Designing a minibinder for the putative oxidoreductase DltE

The target is DltE, a putative oxidoreductase from Bacteroidota; the sequence used here may be a single domain. The site is a broad, largely hydrophobic surface of strands and helices, with polar groups among them and in nearby loops.

Target sequence: MINVTSGLAFVPYTKVPVYSATKAFFHSFTLSLQYLLQSKNIEVIEIIPPALNTDLGGKGLHDAAPPVSDFIQAIFNQLQAGKTELTFSFSEVLVKANPEELKSAFQRLNPS

Starting binder, with 79 residues and four helices: QEEDKKSDSFLIYKELGEELEKDKSKKSKKILKLFSKSQEPGQIKLDRVAQKPGGDNAEEFFKIIKEMVKKAEKIIKNA

The predicted pose of the binder on its target:
């Protein structure tokens, strides 16, 4: 099982609050599935993308984001290394962040 | 229509699948089999709902979430 979640699971984007909440739901659910299915020989892999250079949320909104090809190569390498929580760039920062760092990231993503 | 919407989940499943197919290793072949058991159809649908004009639609998201959870519960019960 391969589940694609998002850095939005950790820091919501308030212009899409429900979509952000769905990613938080699936991140939490994926952690439970990894535990419950491990003993049944079903591997569960989570891919946690950052905002990629795509038009998600609007054309040109993510032009400064990393290319999709760089992300795919990083995920491929982590799969070869046997990792089950796959991150890249800003999503790697978010999964390692403490609560104060997440508050700071939230303010930067959702400025006044 | 849906192919014209560059959702993150769609691109990830498509391009990662292509890289795994090119690798042809035993490990990559095992990982490709995980795609058939994945929740990727529901995650692609969530992304596509978010991309629609006015697209943060709770009713559509909850419908998709319910189907994804129901599928996962069957996998847990039948494993």
């Amino acid at each position: 099982m391969i589940n694609v979640t998002s850095g939005l699971a950790f820091v919501p984007y308030t212009k899409v609050p429900v979509y952000s909440a769905t990613k938080a739901f699936f991140h939490s659910f994926t952690l439970s599935l990894q535990y419950l299915l491990q003993s049944k020989n079903i591997e569960v892999i989570e891919i946690i993308p950052p905002a990629l250079n795509t038009d998600l949320g609007g054309k040109g909104l993510h032009d400064a984001a990393p290319p999709v090809s760089d992300f795919i190569q990083a995920i491929f390498n982590q799969l070869q290394a046997g990792k089950t929580e796959l991150t890249f760039s800003f999503s790697e920062v978010l999964v390692k962040a403490n609560p104060e760092e997440l508050k700071s990231a939230f303010q930067r993503l959702n400025p006044s | 229509q849906e192919e014209d919407k560059k959702s993150d989940s769609f691109l990830i499943y498509k391009e990662l699948g292509e890289e795994l197919e090119k690798d042809k290793s035993k490990k990559s072949k095992k990982i490709l089999k995980l795609f058939s058991k994945s929740q990727e159809p529901g995650q692609i649908k969530l992304d596509r709902v978010a991309q629609k004009p006015g697209g943060d639609n709770a009713e559509e998201f909850f419908k998709i979430i319910k189907e994804m959870v129901k599928k996962a519960e069957k996998i847990i019960k039948n494993a």

All structures here are computed, and every binding outcome is a prediction from a modelled interface, not a measurement. Each trial makes swaps in the reference, the best binder so far, which at first is the starting design.

Trial 1. Tyr13→Gln/Leu20→Tyr changes the binder's first helix, where Tyr13 hydrogen-bonds to the backbone of target Ile2 and rests on target Val4, and Leu20 meets target Phe76. Following these swaps, the complex is predicted to be far less stable. Neither new side chain holds a steady contact, and binder Leu16 loses target Leu79. Lost hydrophobic packing at either position could be responsible.

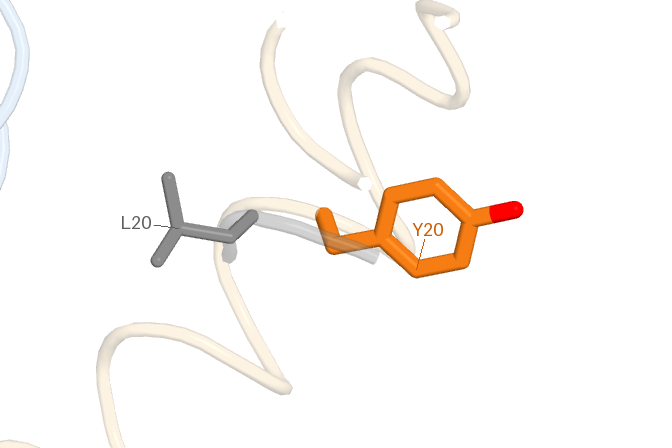
Leu20→Tyr, with the old binder laid onto the new pose, shows the old side chain in gray and the new in orange; target residues, blue in close-ups, are too distant to draw here. The close-ups each come from a single predicted structure, whose polar contacts are dashed; the text goes by what most predictions agree on, which may be fewer bonds.

Trial 2. Asp47→Leu/Ala72→Ile replaces an aspartate that hydrogen-bonds to target Tyr19 and forms a salt bridge with target Lys23, and an alanine lying against target Phe29 and Leu33. Relative to the reference, the predicted association is much weaker. The binder cannot be placed reliably, so its new contacts are unknown. Leucine cannot pair with a charge, and isoleucine may crowd the alanine's space.

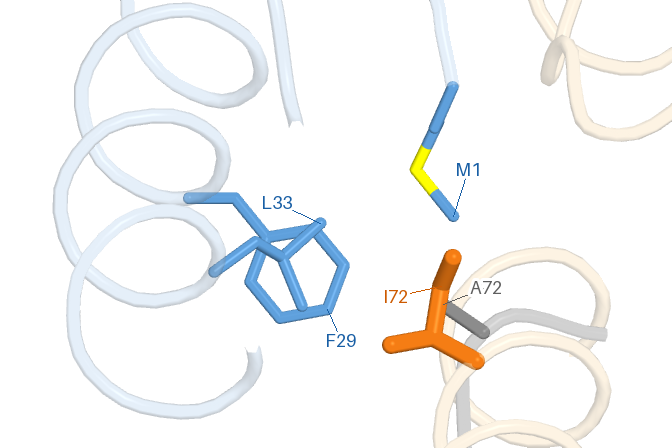
Ala72→Ile is shown with target Met1, Phe29 and Leu33.

Trial 3. Leu46→Asn/Ala79→Asp alters a leucine touching target Thr22 and Phe26, and the terminal alanine beside target Lys40. Given these swaps, expected binding is about the same, and the reference is kept. Binder Asn46 hydrogen-bonds to target Thr22, and binder Asp79 forms a salt bridge with target Lys40. These polar gains may just offset the lost packing.

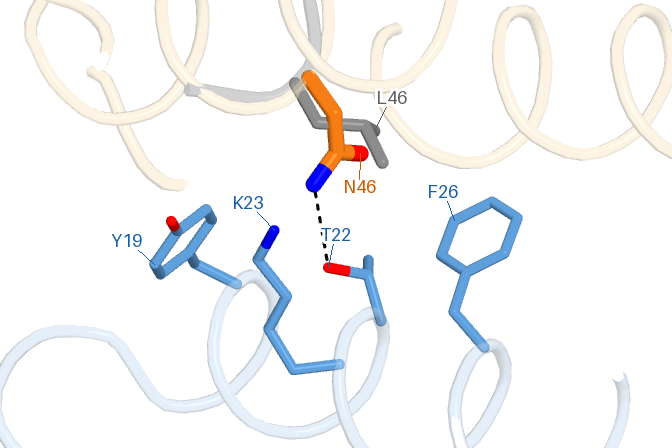
Leu46→Asn is shown with target Tyr19, Thr22, Lys23 and Phe26.

Trial 4. In Leu11→Ala/Leu16→Pro, the first leucine only grazes target Thr54, Val68 and Ile72, while the second sits against target Ile75, Phe76 and Leu79. The modelled complex becomes far less stable. No trustworthy pose emerges. Proline lacks the backbone hydrogen that a helix needs, so it plausibly distorts the binder's first helix as well as removing a hydrophobic anchor.

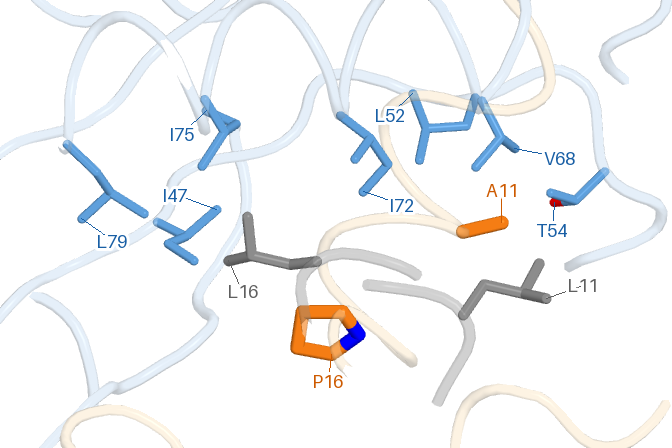
Leu11→Ala/Leu16→Pro is laid onto the earlier pose, with target residues including Val68, Ile72, Ile75 and Leu79.

Trial 5. Asp8→Gly/Ile75→Leu removes an aspartate that touches target Leu52 and hydrogen-bonds to target Thr54, and reshapes a side chain resting on target Met1. The predicted association strengthens, and this design becomes the reference. Binder Gly8 only brushes target Asn53, and binder Leu75 skims target Met1 and Leu37. Nearby, however, binder Ser9 gains a hydrogen bond to target Asn53, while binder Leu11 and Ile12 reach target Val68 and Leu56, respectively. Removing a side chain may let the first helix settle better, though neither swap is tested alone.

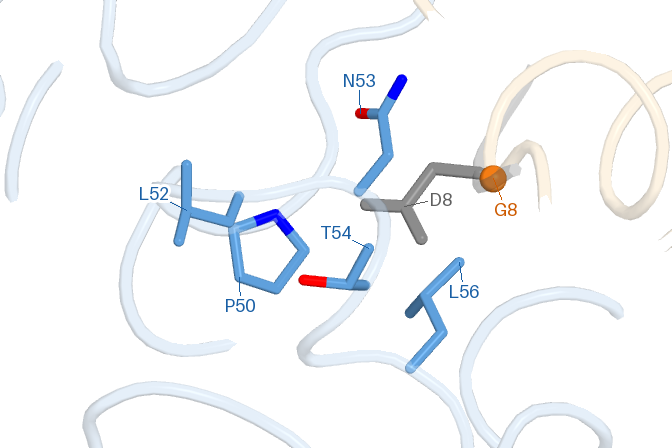
Asp8→Gly is shown with target Pro50, Leu52, Asn53, Thr54 and Leu56.

Trial 6. Lys27→Arg/Leu75→Pro changes a lysine that lies along target Gln80 and hydrogen-bonds to its backbone, and the leucine skimming target Met1 and Leu37. Expected binding is greatly diminished. The pose is too uncertain to read contacts from. Arginine preserves the charge, so proline disrupting the binder's fourth helix seems the likelier cause.

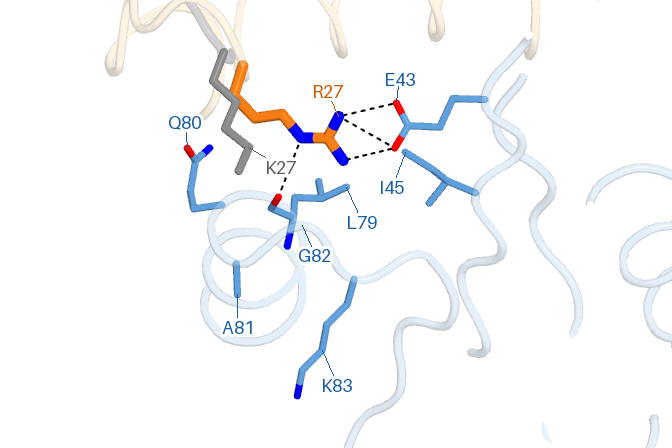
Lys27→Arg is shown with target residues including Glu43, Leu79, Gln80 and Lys83.

Trial 7. Gly8→Asn/Phe61→Val alters the glycine near target Asn53 and a ring covering target Val18, Tyr19 and Thr22. Following these swaps, the complex is predicted to be less stable. Binder Asn8 touches target Leu56 and hydrogen-bonds to target Asn53, which loses its bond to binder Ser9. Binder Val61 reaches only target Val18. Exchanging hydrogen bonds probably gains little, while valine seems too short to replace the ring.

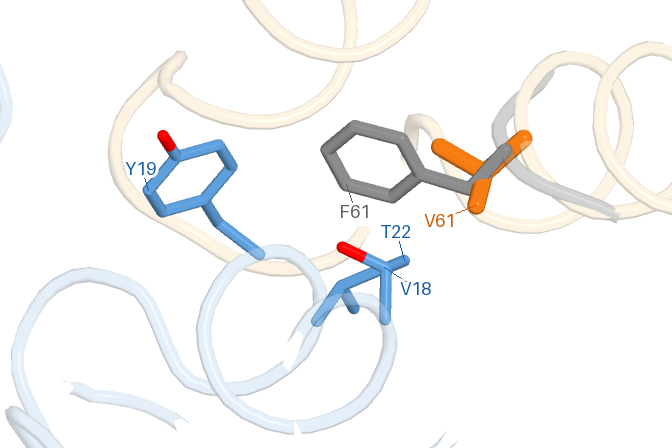
Phe61→Val is shown with target Val18, Tyr19 and Thr22.

Trial 8. In Asp56→Leu/Lys77→Arg, the lysine has no lasting target contact. The aspartate, in a binder loop, nestles against target Val16, Pro17 and Val18 and hydrogen-bonds to the backbone of target Val18 and Tyr19. Relative to the reference, the predicted association is much weaker. Binder Leu56 merely touches target Val18, and binder Arg77 finds no partner. Aspartate probably caps the exposed backbone amides at the start of the target helix, which leucine cannot do.

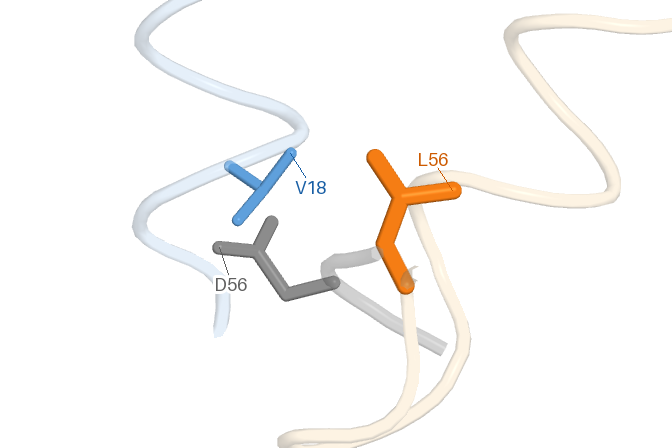
Asp56→Leu is shown with target Val18, the old binder laid onto the new pose.

Trial 9. Leu16→Val/Lys77→Arg shortens the leucine on target Ile75, Phe76 and Leu79 and again changes the unengaged lysine. Given these swaps, expected binding is diminished. Binder Val16 meets target Ile72 and Ile75 but misses Phe76 and Leu79, although binder Glu19 picks up target Phe76. With the arginine still making no steady contact, valine's shorter reach is the likely cost.

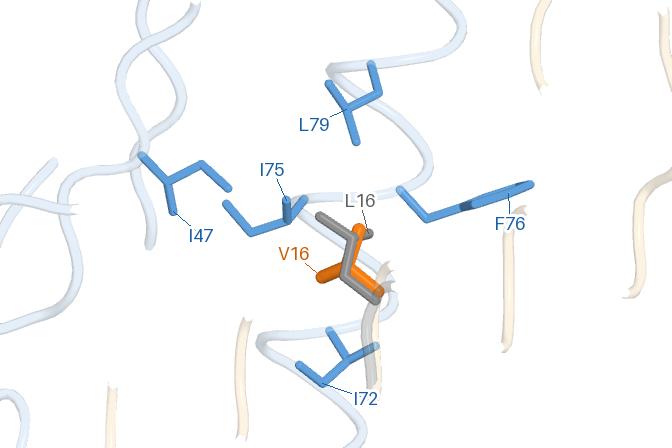
Leu16→Val is shown with target Ile47, Ile72, Ile75, Phe76 and Leu79.

Trial 10. Asp47→Asn/Met68→Ile neutralizes the aspartate that pairs with target Lys23 and, in this reference, hydrogen-bonds to target Tyr19 and Asn53. It also replaces a methionine on target Phe26. The modelled complex is far less stable. Binder Ile68 still touches target Phe26, but binder Asn47 simply leans on target Tyr19, without the polar bonds. Asparagine is close to aspartate in size, which suggests that the charge matters, in keeping with trial 2.

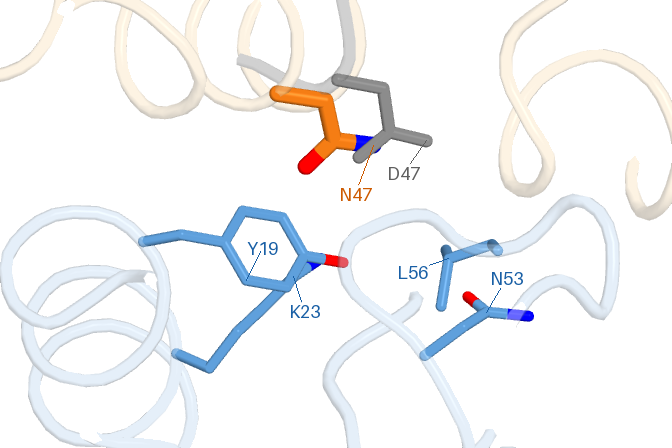
Asp47→Asn is shown with target Tyr19, Lys23, Asn53 and Leu56.

Trial 11. Tyr13→Phe/Ala72→Val removes the hydroxyl that bonds to the backbone of target Ile2 and enlarges the alanine facing target Phe29 and Leu33. The predicted association weakens. Binder Phe13 keeps the ring's packing against target Ile2 and Val4 but has no hydrogen bond. Binder Val72 adds target Met1, while binder Ile76 loses target Leu33. The missing bond, crowding along the fourth helix, or both may be to blame.

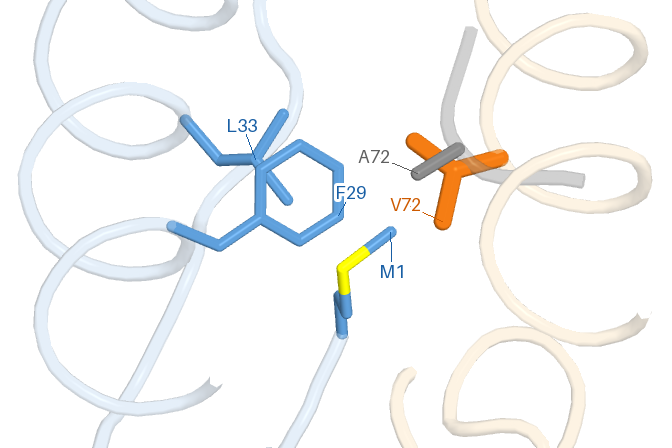
Ala72→Val is shown with target Met1, Phe29 and Leu33.

Trial 12. Leu16→Ile/Met68→Phe changes the leucine on target Ile75, Phe76 and Leu79 and the methionine on target Phe26. Expected binding is diminished. Binder Phe68 spreads across target Phe26, Phe29 and Leu33, but binder Ile16, like valine before it, reaches only target Ile72 and Ile75. Branching next to the backbone seems to suit position 16 poorly, though the larger ring at 68 could also contribute.

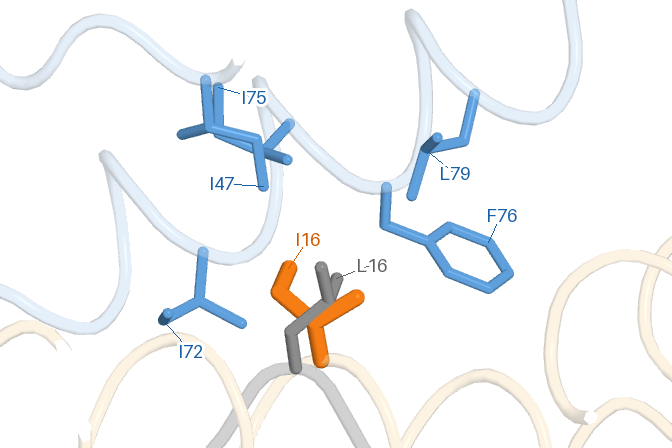
Leu16→Ile is shown with target Ile47, Ile72, Ile75, Phe76 and Leu79.

Trial 13. Gly8→Ile/Lys27→Leu replaces the glycine near target Asn53 and the lysine bonded to the backbone of target Gln80. Following these swaps, the complex is predicted to be less stable. Binder Ile8 only grazes target Asn53 and Val68, and the contacts that binder Ser9 and Ile12 gained in trial 5 disappear. Binder Leu27 touches target Gln80 without the hydrogen bond. Either set of losses could explain the result.

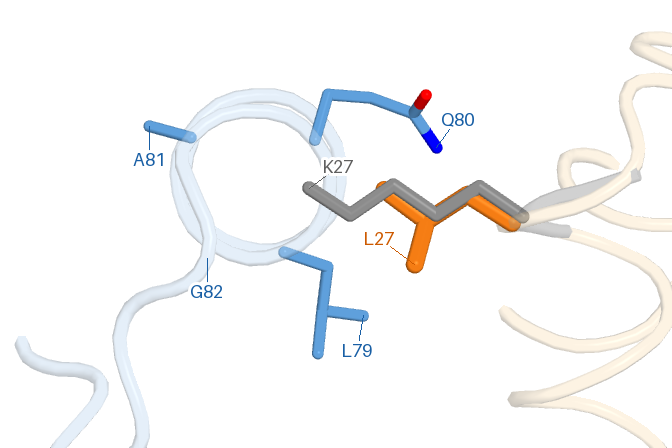
Lys27→Leu is shown with target Leu79, Gln80, Ala81 and Gly82.

Trial 14. Ala50→Gly/Phe61→Lys alters an alanine against target Tyr19 and the ring over target Val18, Tyr19 and Thr22. Relative to the reference, the predicted association is much weaker. Binder Gly50 scarcely reaches target Val16 and Tyr19, and binder Lys61 keeps target Val18 and Tyr19 but loses Thr22. Glycine may loosen the third helix, and lysine brings a charge to a probably unwelcoming, largely nonpolar patch.

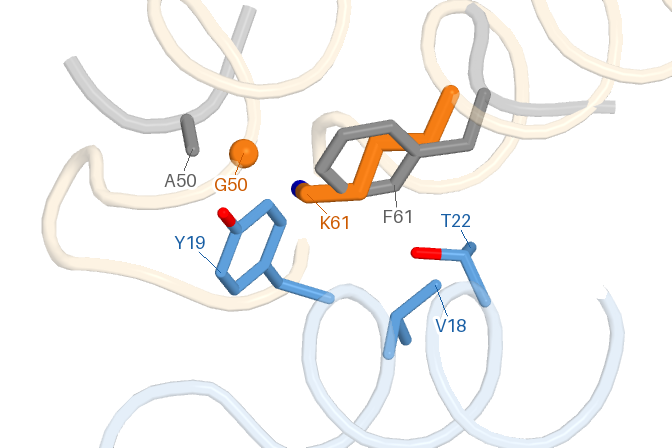
Ala50→Gly/Phe61→Lys is shown with target Val18, Tyr19 and Thr22.

Trial 15. Ile65→Asn/Ala79→Val changes an isoleucine set among target Thr22, Phe25 and Phe26, and the terminal alanine touching target Lys40 and Ile42. Given these swaps, expected binding is diminished. Binder Asn65 loses target Phe25. Binder Val79 still touches target Lys40, but a backbone hydrogen bond to it and the contact with target Ile42 are gone. A polar amide among aromatic rings is a plausible liability.

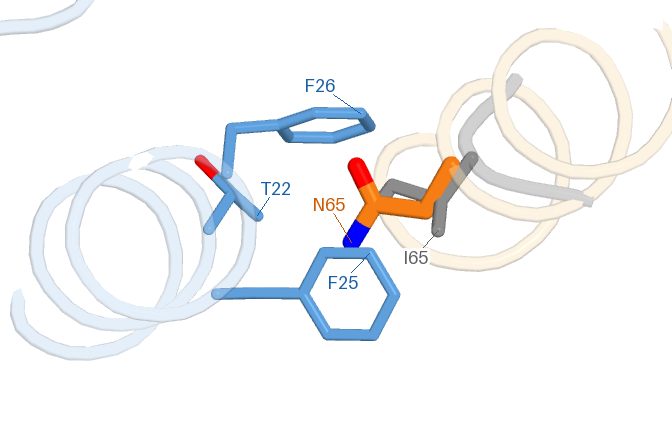
Ile65→Asn is shown with target Thr22, Phe25 and Phe26.

Trial 16. Ser36→Asp/Phe61→His replaces a loop serine with no lasting target contact and the ring over target Val18, Tyr19 and Thr22. The modelled complex is far more stable, and this design becomes the reference. Binder Asp36 touches target Met1 and hydrogen-bonds to its backbone, while binder His61 keeps a ring on target Val18 and Thr22. Binder Leu34 gains a backbone-to-backbone bond with target Met1, and binder Tyr13 a bond to the backbone of target Val4, although binder Ser9 and Ser38 lose hydrogen bonds. A better fit to the target's first strand may explain the gain, but the swaps' contributions cannot be separated.

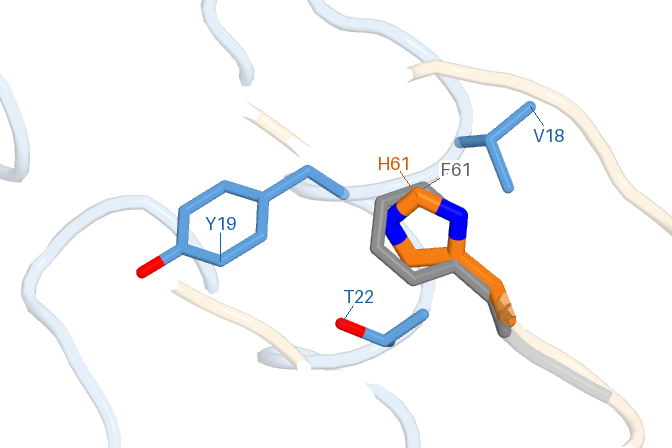
Phe61→His is shown with target Val18, Tyr19 and Thr22.

Trial 17. Gln43→Asn/Val69→Ile shortens a glutamine that hydrogen-bonds to target Asn3, Lys23 and the backbone of Val4, and enlarges a valine on target Phe25 and Phe29. The predicted association weakens sharply. Binder Asn43 retains only target Val4, binder Ile69 loses target Phe29, and the salt bridge between binder Asp47 and target Lys23 breaks. Glutamine's length may hold this polar network together, though the extra bulk at 69 could also shift the binder.

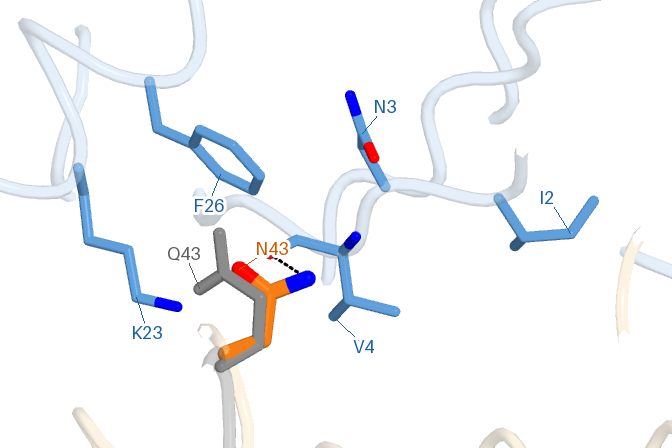
Gln43→Asn is shown with target Ile2, Asn3, Val4, Lys23 and Phe26.

Trial 18. Lys27→Leu/Gln51→Glu changes the lysine bonded to the backbone of target Gln80 and a glutamine that now has no steady partner. Expected binding is greatly diminished. Binder Leu27 again touches target Gln80 without bonding, and binder Glu51 meets target Leu56. Elsewhere, binder Tyr13 loses its bond to target Val4, and binder Leu16 loses target Phe76. The first helix may shift, but the local contacts do not explain so large a drop.

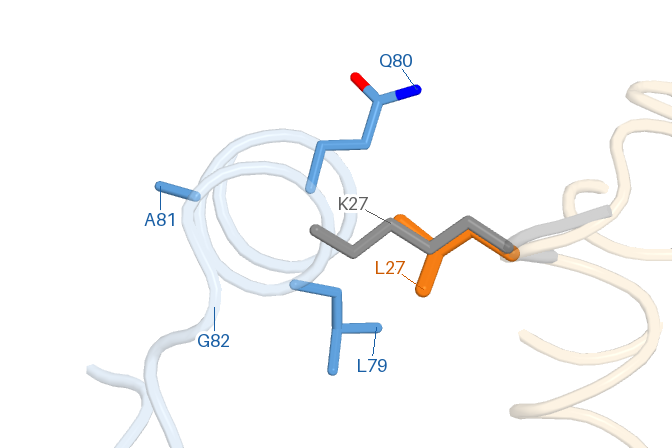
Lys27→Leu is shown with target Leu79, Gln80, Ala81 and Gly82.

The best design overall comes from trial 16. It carries Asp8→Gly/Ser36→Asp/Phe61→His/Ile75→Leu, has a confidently modelled interface, and is predicted to bind far better than the start.

Final sequence: QEEDKKSGSFLIYKELGEELEKDKSKKSKKILKLFDKSQEPGQIKLDRVAQKPGGDNAEEHFKIIKEMVKKAEKLIKNA

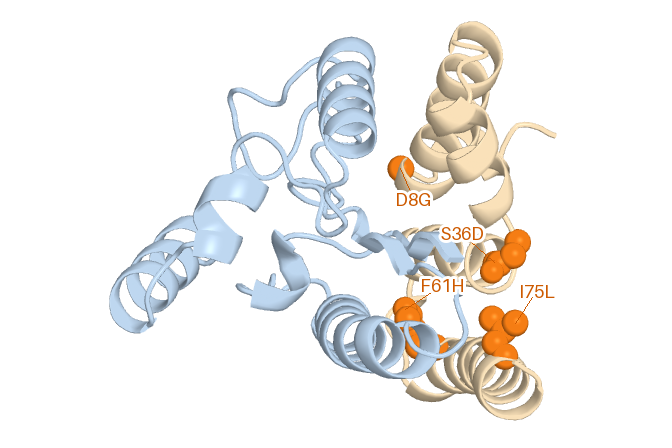
The whole final complex shows the target in pale blue, the binder in pale orange, and side chains that differ from the start as orange spheres.

What this target wants must be inferred from paired swaps, but the predictions favor closely fitted hydrophobic side chains. On one side, binder Leu16 spans target Ile75, Phe76 and Leu79, next to binder Ile12, which is well packed but untested. On the other, binder Ile65, Met68, Val69 and a small Ala72 cover target Phe25, Phe26, Phe29 and Leu33. A ring at binder position 61, histidine in the best design, suits target Val18 and Thr22, and glycine appears to suit binder position 8.

The predictions also favor precise polar anchors, many aimed at the target's backbone. Binder Tyr13, Asp36 and Gln43 hold the target's first strand, binder Asp47 pairs with target Lys23, binder Asp56 caps the helix at target Val18 and Tyr19, and binder Lys27 reaches target Gln80. The predictions argue against removing those bonding groups, placing proline in the helices, using valine or isoleucine at binder positions 16 or 72, and putting lysine at binder position 61 or asparagine at 65.